Researcher: The surface our antibody Fv covers is a long loop and the strands beside it on bL21, a protein of the large bacterial ribosomal subunit.

The target sequence is: MYAVIKTGGKQYRVQEGDTLRVEKLDGNVGDEITISEVLMIGGETPKVGLPFVESASVVARIVEHGRGRKVISFKKRPRGWKKIRGHRQPYTALKIEKIVG

The starting heavy chain (HC) and light chain (LC), each numbered sequentially, are: VH: DVQLQESGPSLVKPSQTLSLTCSVTGDSIEDGFWSWIRKFPGNRLEYMGFVYDPEITFYNPSLKSRISITRDTSKNQYYLDLNSVTTEDTATYYCANLQTAYWGQGTLVTVSA VL: DIVLTQSPATLSVTPGNSVSLSCRASQSVSSYLHWYQQKSHESPRLLIKYASKLESGIPSRFSGSGSGTDFTLSINSVETEDFGMYFCQQQQKSPFTFGGGTKLEIK

A model of the two together, with the target as the first chain:
Amino acid sequence: MYAVIKTGGKQYRVQEGDTLRVEKLDGNVGDEITISEVLMIGGETPKVGLPFVESASVVARIVEHGRGRKVISFKKRPRGWKKIRGHRQPYTALKIEKIVG
Amino acid sequence: DVQLQESGPSLVKPSQTLSLTCSVTGDSIEDGFWSWIRKFPGNRLEYMGFVYDPEITFYNPSLKSRISITRDTSKNQYYLDLNSVTTEDTATYYCANLQTAYWGQGTLVTVSA
Amino acid sequence: DIVLTQSPATLSVTPGNSVSLSCRASQSVSSYLHWYQQKSHESPRLLIKYASKLESGIPSRFSGSGSGTDFTLSINSVETEDFGMYFCQQQQKSPFTFGGGTKLEIK
Repeated sequence: MYAVIKTGGKQYRVQEGDTLRVEKLDGNVGDEITISEVLMIGGETPKVGLPFVESASVVARIVEHGRGRKVISFKKRPRGWKKIRGHRQPYTALKIEKIVG
Repeated sequence: DVQLQESGPSLVKPSQTLSLTCSVTGDSIEDGFWSWIRKFPGNRLEYMGFVYDPEITFYNPSLKSRISITRDTSKNQYYLDLNSVTTEDTATYYCANLQTAYWGQGTLVTVSA
Repeated sequence: DIVLTQSPATLSVTPGNSVSLSCRASQSVSSYLHWYQQKSHESPRLLIKYASKLESGIPSRFSGSGSGTDFTLSINSVETEDFGMYFCQQQQKSPFTFGGGTKLEIK
């Protein structure tokens, strides 16, 4: 059994036991969270929401808050001047503990 | 504004493959459950299946060995292939996203010798 | 498969009167029952989602009720634009299924 969830404007396919990085969420490492924006529950007889499967949720635990690798963007100007901008993408790592469907 | 448009042949011979295209404008198909539904003479609707991505598809068991639904994100299109058609496959074919309730206008496909 | 049975098959009504359309499921679909309208030569149009939630842009004379196996679409004071076919649809269990439809026609 798997689910497609939405968090931070992005979609993720998840199974129980997965660890995934998502857009930064509030909370402390060790906190349990419930993701209610479940687009789909997969398996032999899938359920698809309109837009969300209302009876479904995904229980996860925050295992890390961090920043990804530095993202560098360049702007080229007519005179060849380059502007380097760096930023690190904040993320929250989640352990998927249970899919309630 | 999201629009779906079916295209393909209106007449297919028995035993051939029916191939239809759904063109989607106003939204990307990368993040959706893209379906085909058909309406038989007599107003009976049948859900045929969906594609989300190459690993997540669903096909109605009544069609399982004959149906394939695929997508091409670079063209923002998804496709229906229905193999080995018979006259019983004559219907109006709709592309739709049942998660957002957007439907195409439908295209009548007649299967006839 | 979950069978959705709609009744009546045809409903004749004078504009201004109110009507109720029935949809019964062969097993529980909880609240995962949606109502569509389809006029001649048009695509289906969502009216009600999750049994009772009115879709944005749909006139308030439409309403839905029910849960489990018995569902009703109500149209208060039918207008001439409301004539056409009405289908219920479930997404609780694949394959997703539609009712056989109710034709709403002018009396």

Modeller: Every structure and binding outcome here comes from a model, not a measurement. Each variant is built on, and compared with, the best so far: the working design.

Researcher: HC Phe50 rests against target Met40, Pro46 and Val48. Say what Phe50 to Arg does to the interaction.

Modeller: It is predicted to loosen it greatly, and no reliable pose emerges. A charged side chain probably suits this hydrophobic patch poorly.

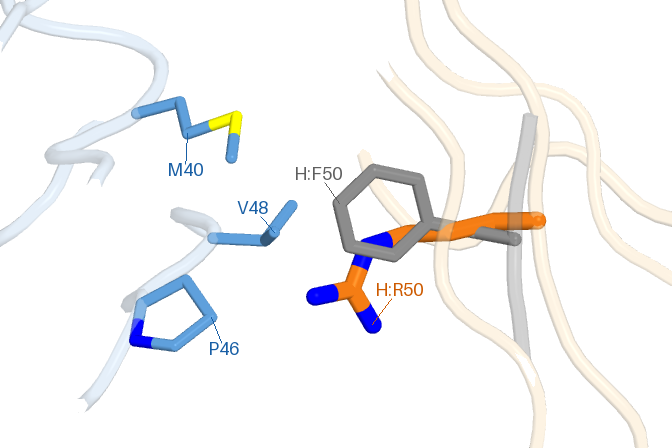
HC Phe50 to Arg, with the old side chain gray, the new one orange, and target Met40, Pro46 and Val48 blue. Dashes in these pictures mark polar contacts in a single prediction; the text follows the consensus of the predictions, so the two can differ.

Researcher: HC Tyr52 hydrogen-bonds to target Gln11. Tyr52 to Asp would impair recognition: true or false?

Modeller: True, and severely, in the prediction. The binder finds no convincing placement. Perhaps a short, charged side chain is hard to accommodate here.

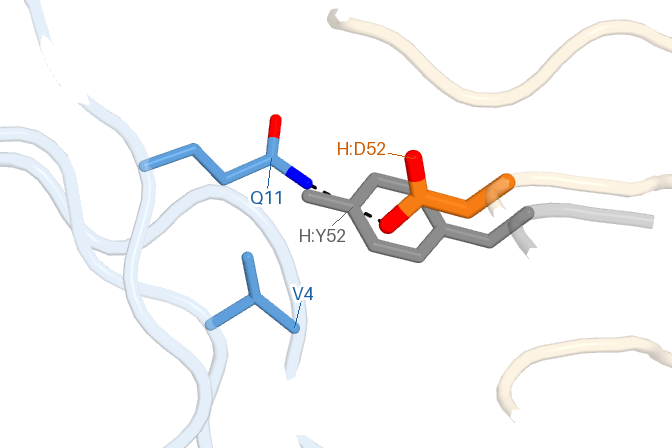
HC Tyr52 to Asp, with target Val4 and Gln11.

Researcher: Rate HC Tyr52 to Asp together with LC Ser94 to Thr. The serine touches target Thr45 and Pro46, hydrogen-bonding to the proline's backbone.

Modeller: Very harmful to predicted binding, again without a trustworthy pose. Asp52 does that alone, so we learn only that Thr94 does not rescue it.

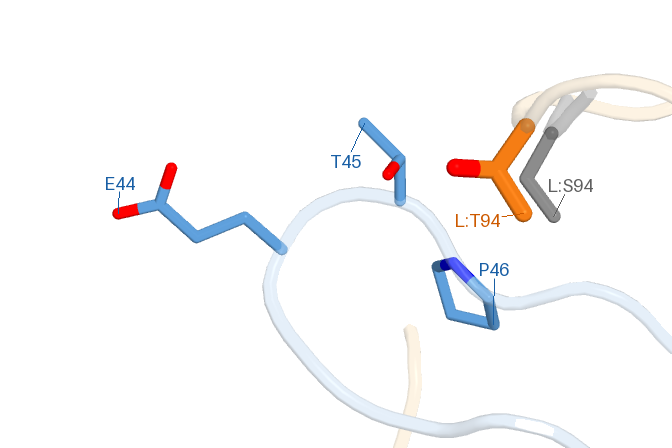
LC Ser94 to Thr, with target Glu44, Thr45 and Pro46.

Researcher: Next come HC Phe50 to Tyr, on the hydrophobic patch, and LC Tyr50 to Glu. That tyrosine lies against target Leu50 and Glu54 and hydrogen-bonds to the backbone of target Leu50 and Phe52. Plainly, do they help or harm?

Modeller: They harm modelled binding badly, leaving the pose uncertain. The new glutamate might repel target Glu54, or the added hydroxyl might disturb the patch; this pair cannot tell us which.

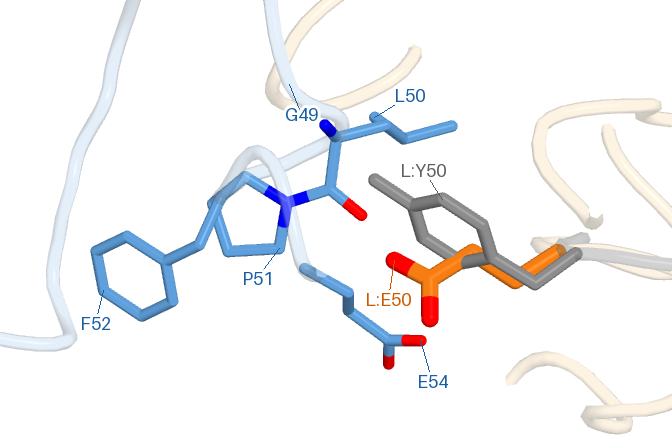
LC Tyr50 to Glu, with target Leu50, Phe52 and Glu54.

Researcher: HC Gln99 contacts target Leu39, Val48 and Pro51, hydrogen-bonding to the backbone of Leu39 and Pro51. What does Gln99 to Asn do to the interaction?

Modeller: It tightens the predicted interaction, so Asn99 enters the working design. Asparagine keeps those backbone bonds and adds one to target Gly49, suggesting that the shorter amide fits the loop better. Elsewhere, HC Leu98 meets target Val48 and HC Asp53 pairs with target Arg13, though target Pro46 loses some contact.

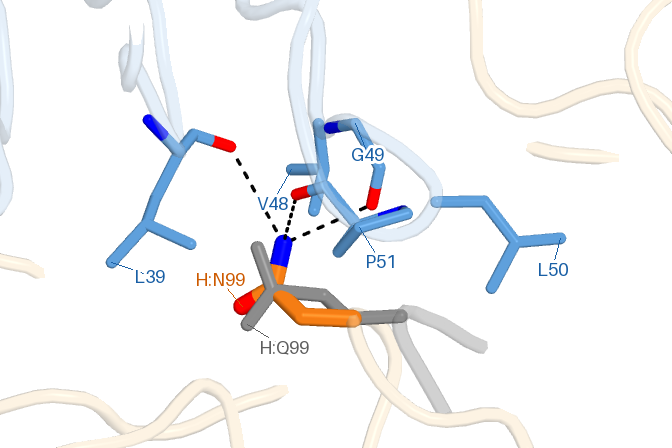
HC Gln99 to Asn, with target Leu39, Gly49 and Pro51.

Researcher: HC Glu55 lies against target Arg13 and forms a salt bridge with it. Is it true that Glu55 to Asp would impair recognition?

Modeller: Not true; predicted recognition stays steady, and we keep Glu55. Aspartate still makes the salt bridge, so the extra length seems dispensable.

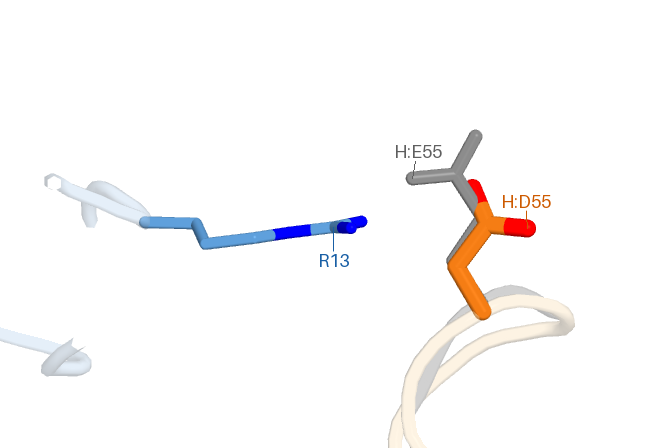
HC Glu55 to Asp, with target Arg13.

Researcher: Rate HC Tyr52 to Val with LC Tyr32 to His. Tyr52 now touches target Val4 besides bonding to Gln11, while Tyr32 touches and hydrogen-bonds to target Ser55.

Modeller: Most likely neutral for predicted binding, so neither is adopted. Val52 only grazes target Gln11, and His32 only brushes target Val53 and Glu54. New contacts may compensate: the HC Gly32 backbone bonds to target Gln11, and HC Phe33 reaches target Leu39.

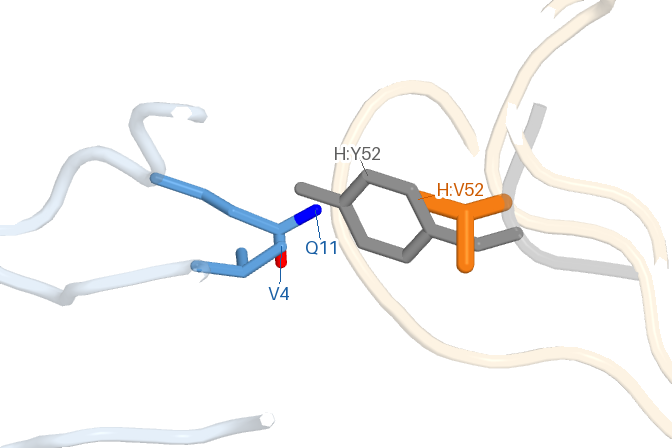
HC Tyr52 to Val, with target Val4 and Gln11.

Researcher: Take HC Glu55 to Asp again, at the salt bridge, plus LC Gln92 to Tyr. The glutamine hardly reaches target Pro46 and Lys47. Does the pair help or harm?

Modeller: It helps, by prediction, and both are carried forward. Tyr92 settles against target Lys47, while Asp55 now makes little contact with target Arg13. Since Asp55 alone is neutral, the tyrosine probably supplies the gain, perhaps by laying its ring along the lysine's hydrocarbon stem.

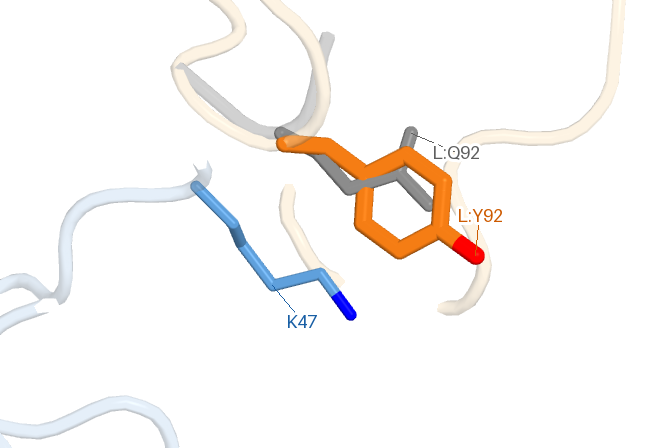
LC Gln92 to Tyr, with target Lys47.

Researcher: LC Tyr50 still contacts target Leu50 and Glu54 and bonds to the loop backbone. Say what Tyr50 to Leu does.

Modeller: The modelled interaction loosens sharply, so the tyrosine stays. Leucine touches target Glu54 but gives up target Leu50 and the backbone hydrogen bonds. Hydrophobic bulk alone seems insufficient.

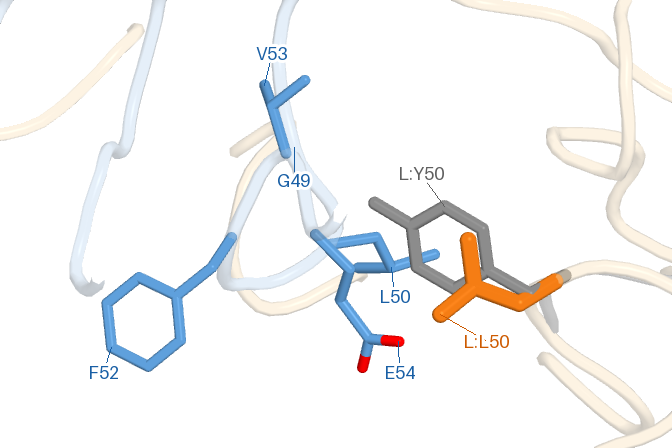
LC Tyr50 to Leu, with target Leu50, Phe52 and Glu54.

Researcher: Consider HC Tyr52 to Glu, beside target Val4 and Gln11, with LC Phe96 to Trp, where the ring covers target Pro46 and Val48. Recognition would be impaired: true or false?

Modeller: True, predicted recognition falls, and both are set aside. Glu52 trades its old partners for target Tyr2, Arg13 and Met40, including a salt bridge to the arginine. Trp96 keeps its packing and bonds to the target Pro46 backbone. However, HC Ile56 leaves target Tyr2 and Arg13, and LC Gln91 loses a backbone bond to target Val48. The new bonds may not repay the disruption.

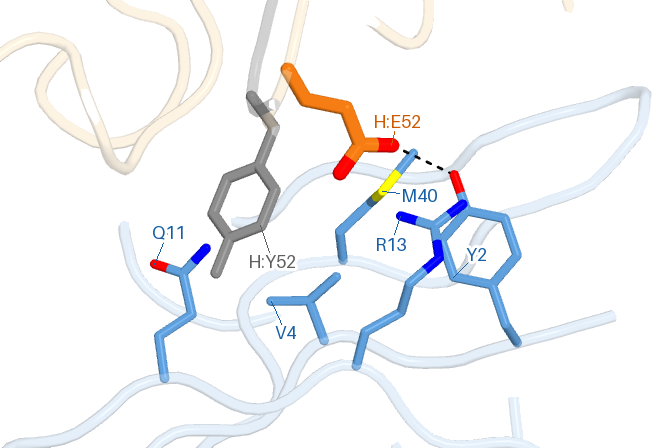
HC Tyr52 to Glu, with target Tyr2, Val4, Gln11, Arg13 and Met40.

Researcher: Rate LC Lys49 to Val with LC Tyr92 to Asp. The framework lysine touches target Leu50, and the tyrosine target Lys47.

Modeller: Harmful to computed binding, so neither stays. Val49 still meets target Leu50, but LC Tyr50 loses its packing there, and Asp92 scarcely reaches target Lys47. An opposite charge may be no substitute for the ring, though either replacement could be responsible.

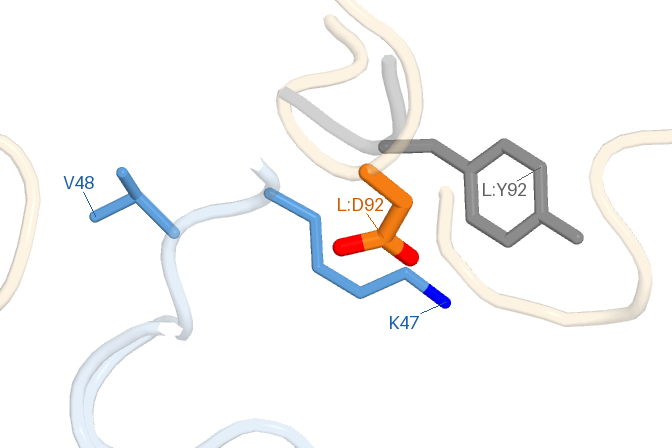
LC Tyr92 to Asp, with target Lys47 and Val48.

Researcher: Tell me plainly whether LC Tyr50 to Phe, at the ring that bonds to the backbone of target Leu50 and Phe52, helps or harms.

Modeller: It harms predicted binding, and Tyr50 remains. Phenylalanine preserves the packing against target Leu50 and Glu54 but cannot make those hydrogen bonds. The hydroxyl is the only chemical difference, so it very likely matters.

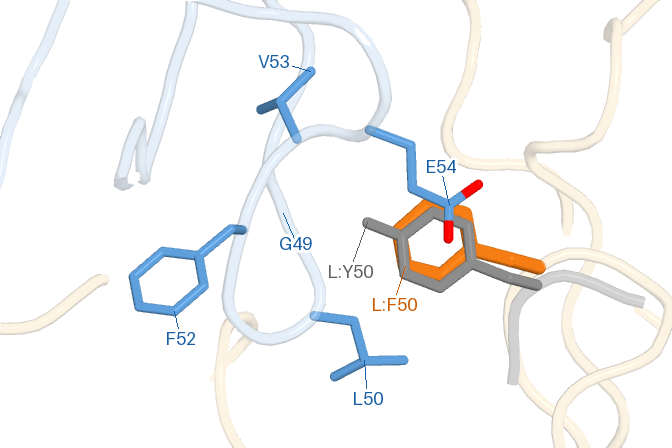
LC Tyr50 to Phe, with target Leu50, Phe52 and Glu54.

Researcher: HC Asn99 touches target Leu39 and bonds to the backbone of target Leu39, Gly49 and Pro51. What does Asn99 to Tyr do to the interaction?

Modeller: It is expected to loosen it drastically, with no dependable pose, so we keep Asn99. A large ring probably neither fits this space nor reproduces the amide's bonds.

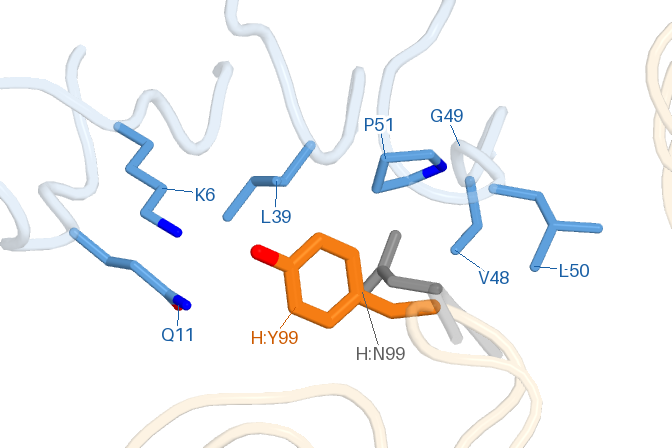
HC Asn99 to Tyr, with target Leu39, Gly49 and Pro51.

Researcher: Now LC Tyr50 to Gly, at the ring against target Leu50 and Glu54, with LC Tyr92 to Gln, beside target Lys47. Would they impair recognition?

Modeller: Yes, in the model, and both tyrosines stay. Gly50 makes no lasting contact, and Gln92 only skims target Pro46, Lys47 and Ser55. Both losses plausibly contribute, but the contacts do not explain why the drop is milder than with leucine at LC position 50.

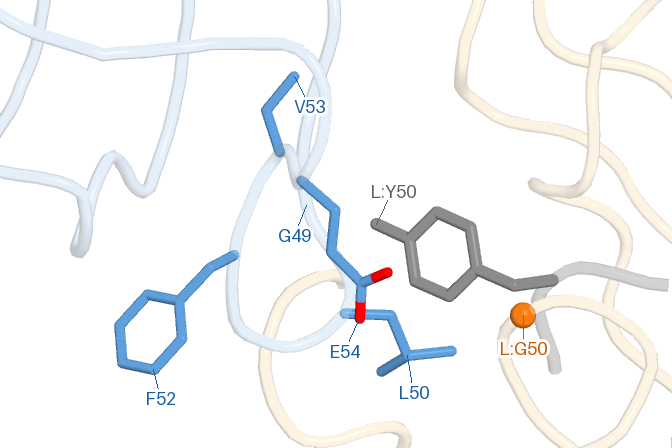
LC Tyr50 to Gly, with target Leu50, Phe52 and Glu54.

Researcher: Rate HC Asp31 to Gly with HC Phe58 to Asp. Asp31 sits against target Gln11, and Phe58 against target Pro46.

Modeller: Beneficial for predicted binding, and both join the working design. Gly31 hydrogen-bonds to target Gln11 through its backbone, and Asp58 still touches target Pro46. Meanwhile, HC Asn99 loses its packing on target Leu39, and LC Gln91 a bond to target Gly49. These contacts do not clearly explain the gain, and neither replacement can be credited alone.

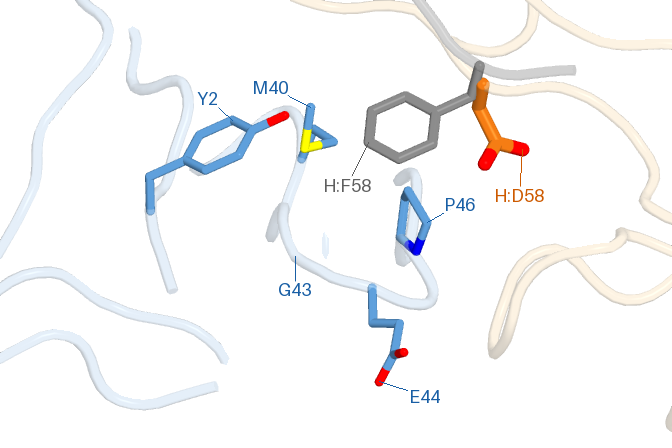
HC Phe58 to Asp, with target Met40, Glu44 and Pro46.

Researcher: Take HC Tyr52 to Leu, by target Val4 and Gln11, with LC Phe96 to Tyr, over target Pro46 and Val48. Help or harm?

Modeller: They do heavy harm to predicted binding, and neither is kept. Leu52 touches target Val4 without bonding to Gln11. Tyr96 stays on target Val48 and bonds to the target Pro46 backbone, while LC Ser94 loses its own bond there. Since an earlier variant tolerates valine at HC position 52, I suspect disruption around Tyr96, but the pair leaves that unresolved.

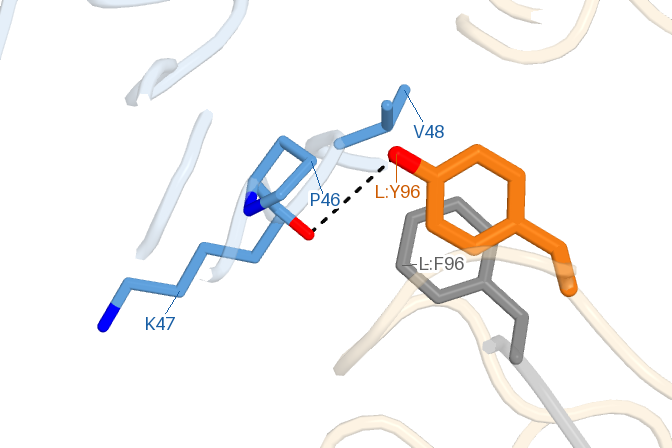
LC Phe96 to Tyr, with target Pro46, Lys47 and Val48.

Researcher: Which design is best overall?

Modeller: The one carrying HC Gly31, Asp55, Asp58 and Asn99 with LC Tyr92. It is predicted to bind far better than the start, with a confidently modelled interface.

Its sequence is: VH: DVQLQESGPSLVKPSQTLSLTCSVTGDSIEGGFWSWIRKFPGNRLEYMGFVYDPDITDYNPSLKSRISITRDTSKNQYYLDLNSVTTEDTATYYCANLNTAYWGQGTLVTVSA VL: DIVLTQSPATLSVTPGNSVSLSCRASQSVSSYLHWYQQKSHESPRLLIKYASKLESGIPSRFSGSGSGTDFTLSINSVETEDFGMYFCQQQYKSPFTFGGGTKLEIK

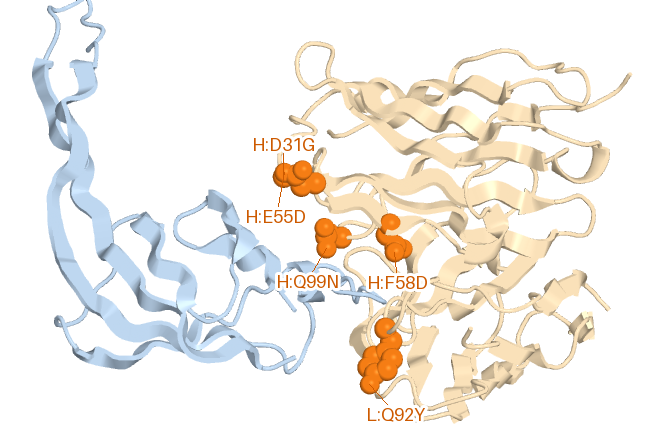
The whole final complex, with the target pale blue, the binder pale orange, and side chains that differ from the start as orange spheres.

Researcher: What does this target want from a binder?

Modeller: The predictions favor polar groups that meet its loop backbone: a short amide at HC 99 for target Leu39, Gly49 and Pro51, and tyrosine, hydroxyl included, at LC 50 for target Leu50 and Phe52. They also favor aromatic packing, with HC Phe50 and LC Phe96 over target Pro46 and Val48, and LC Tyr92 along target Lys47. HC Phe33 covers target Val4, Met40 and Val48 too, though no variant probes it.

HC 55 accepts either acid, and Gly31 with Asp58 on that chain is favored as a pair. Tyrosine is the safest choice at HC 52, although valine is tolerated in one combination. The predictions argue against arginine at HC 50, aspartate at HC 52, a bulky ring at HC 99 and replacing LC Tyr50. They also suggest caution with a larger ring at LC 96, where a new hydrogen bond comes with losses nearby.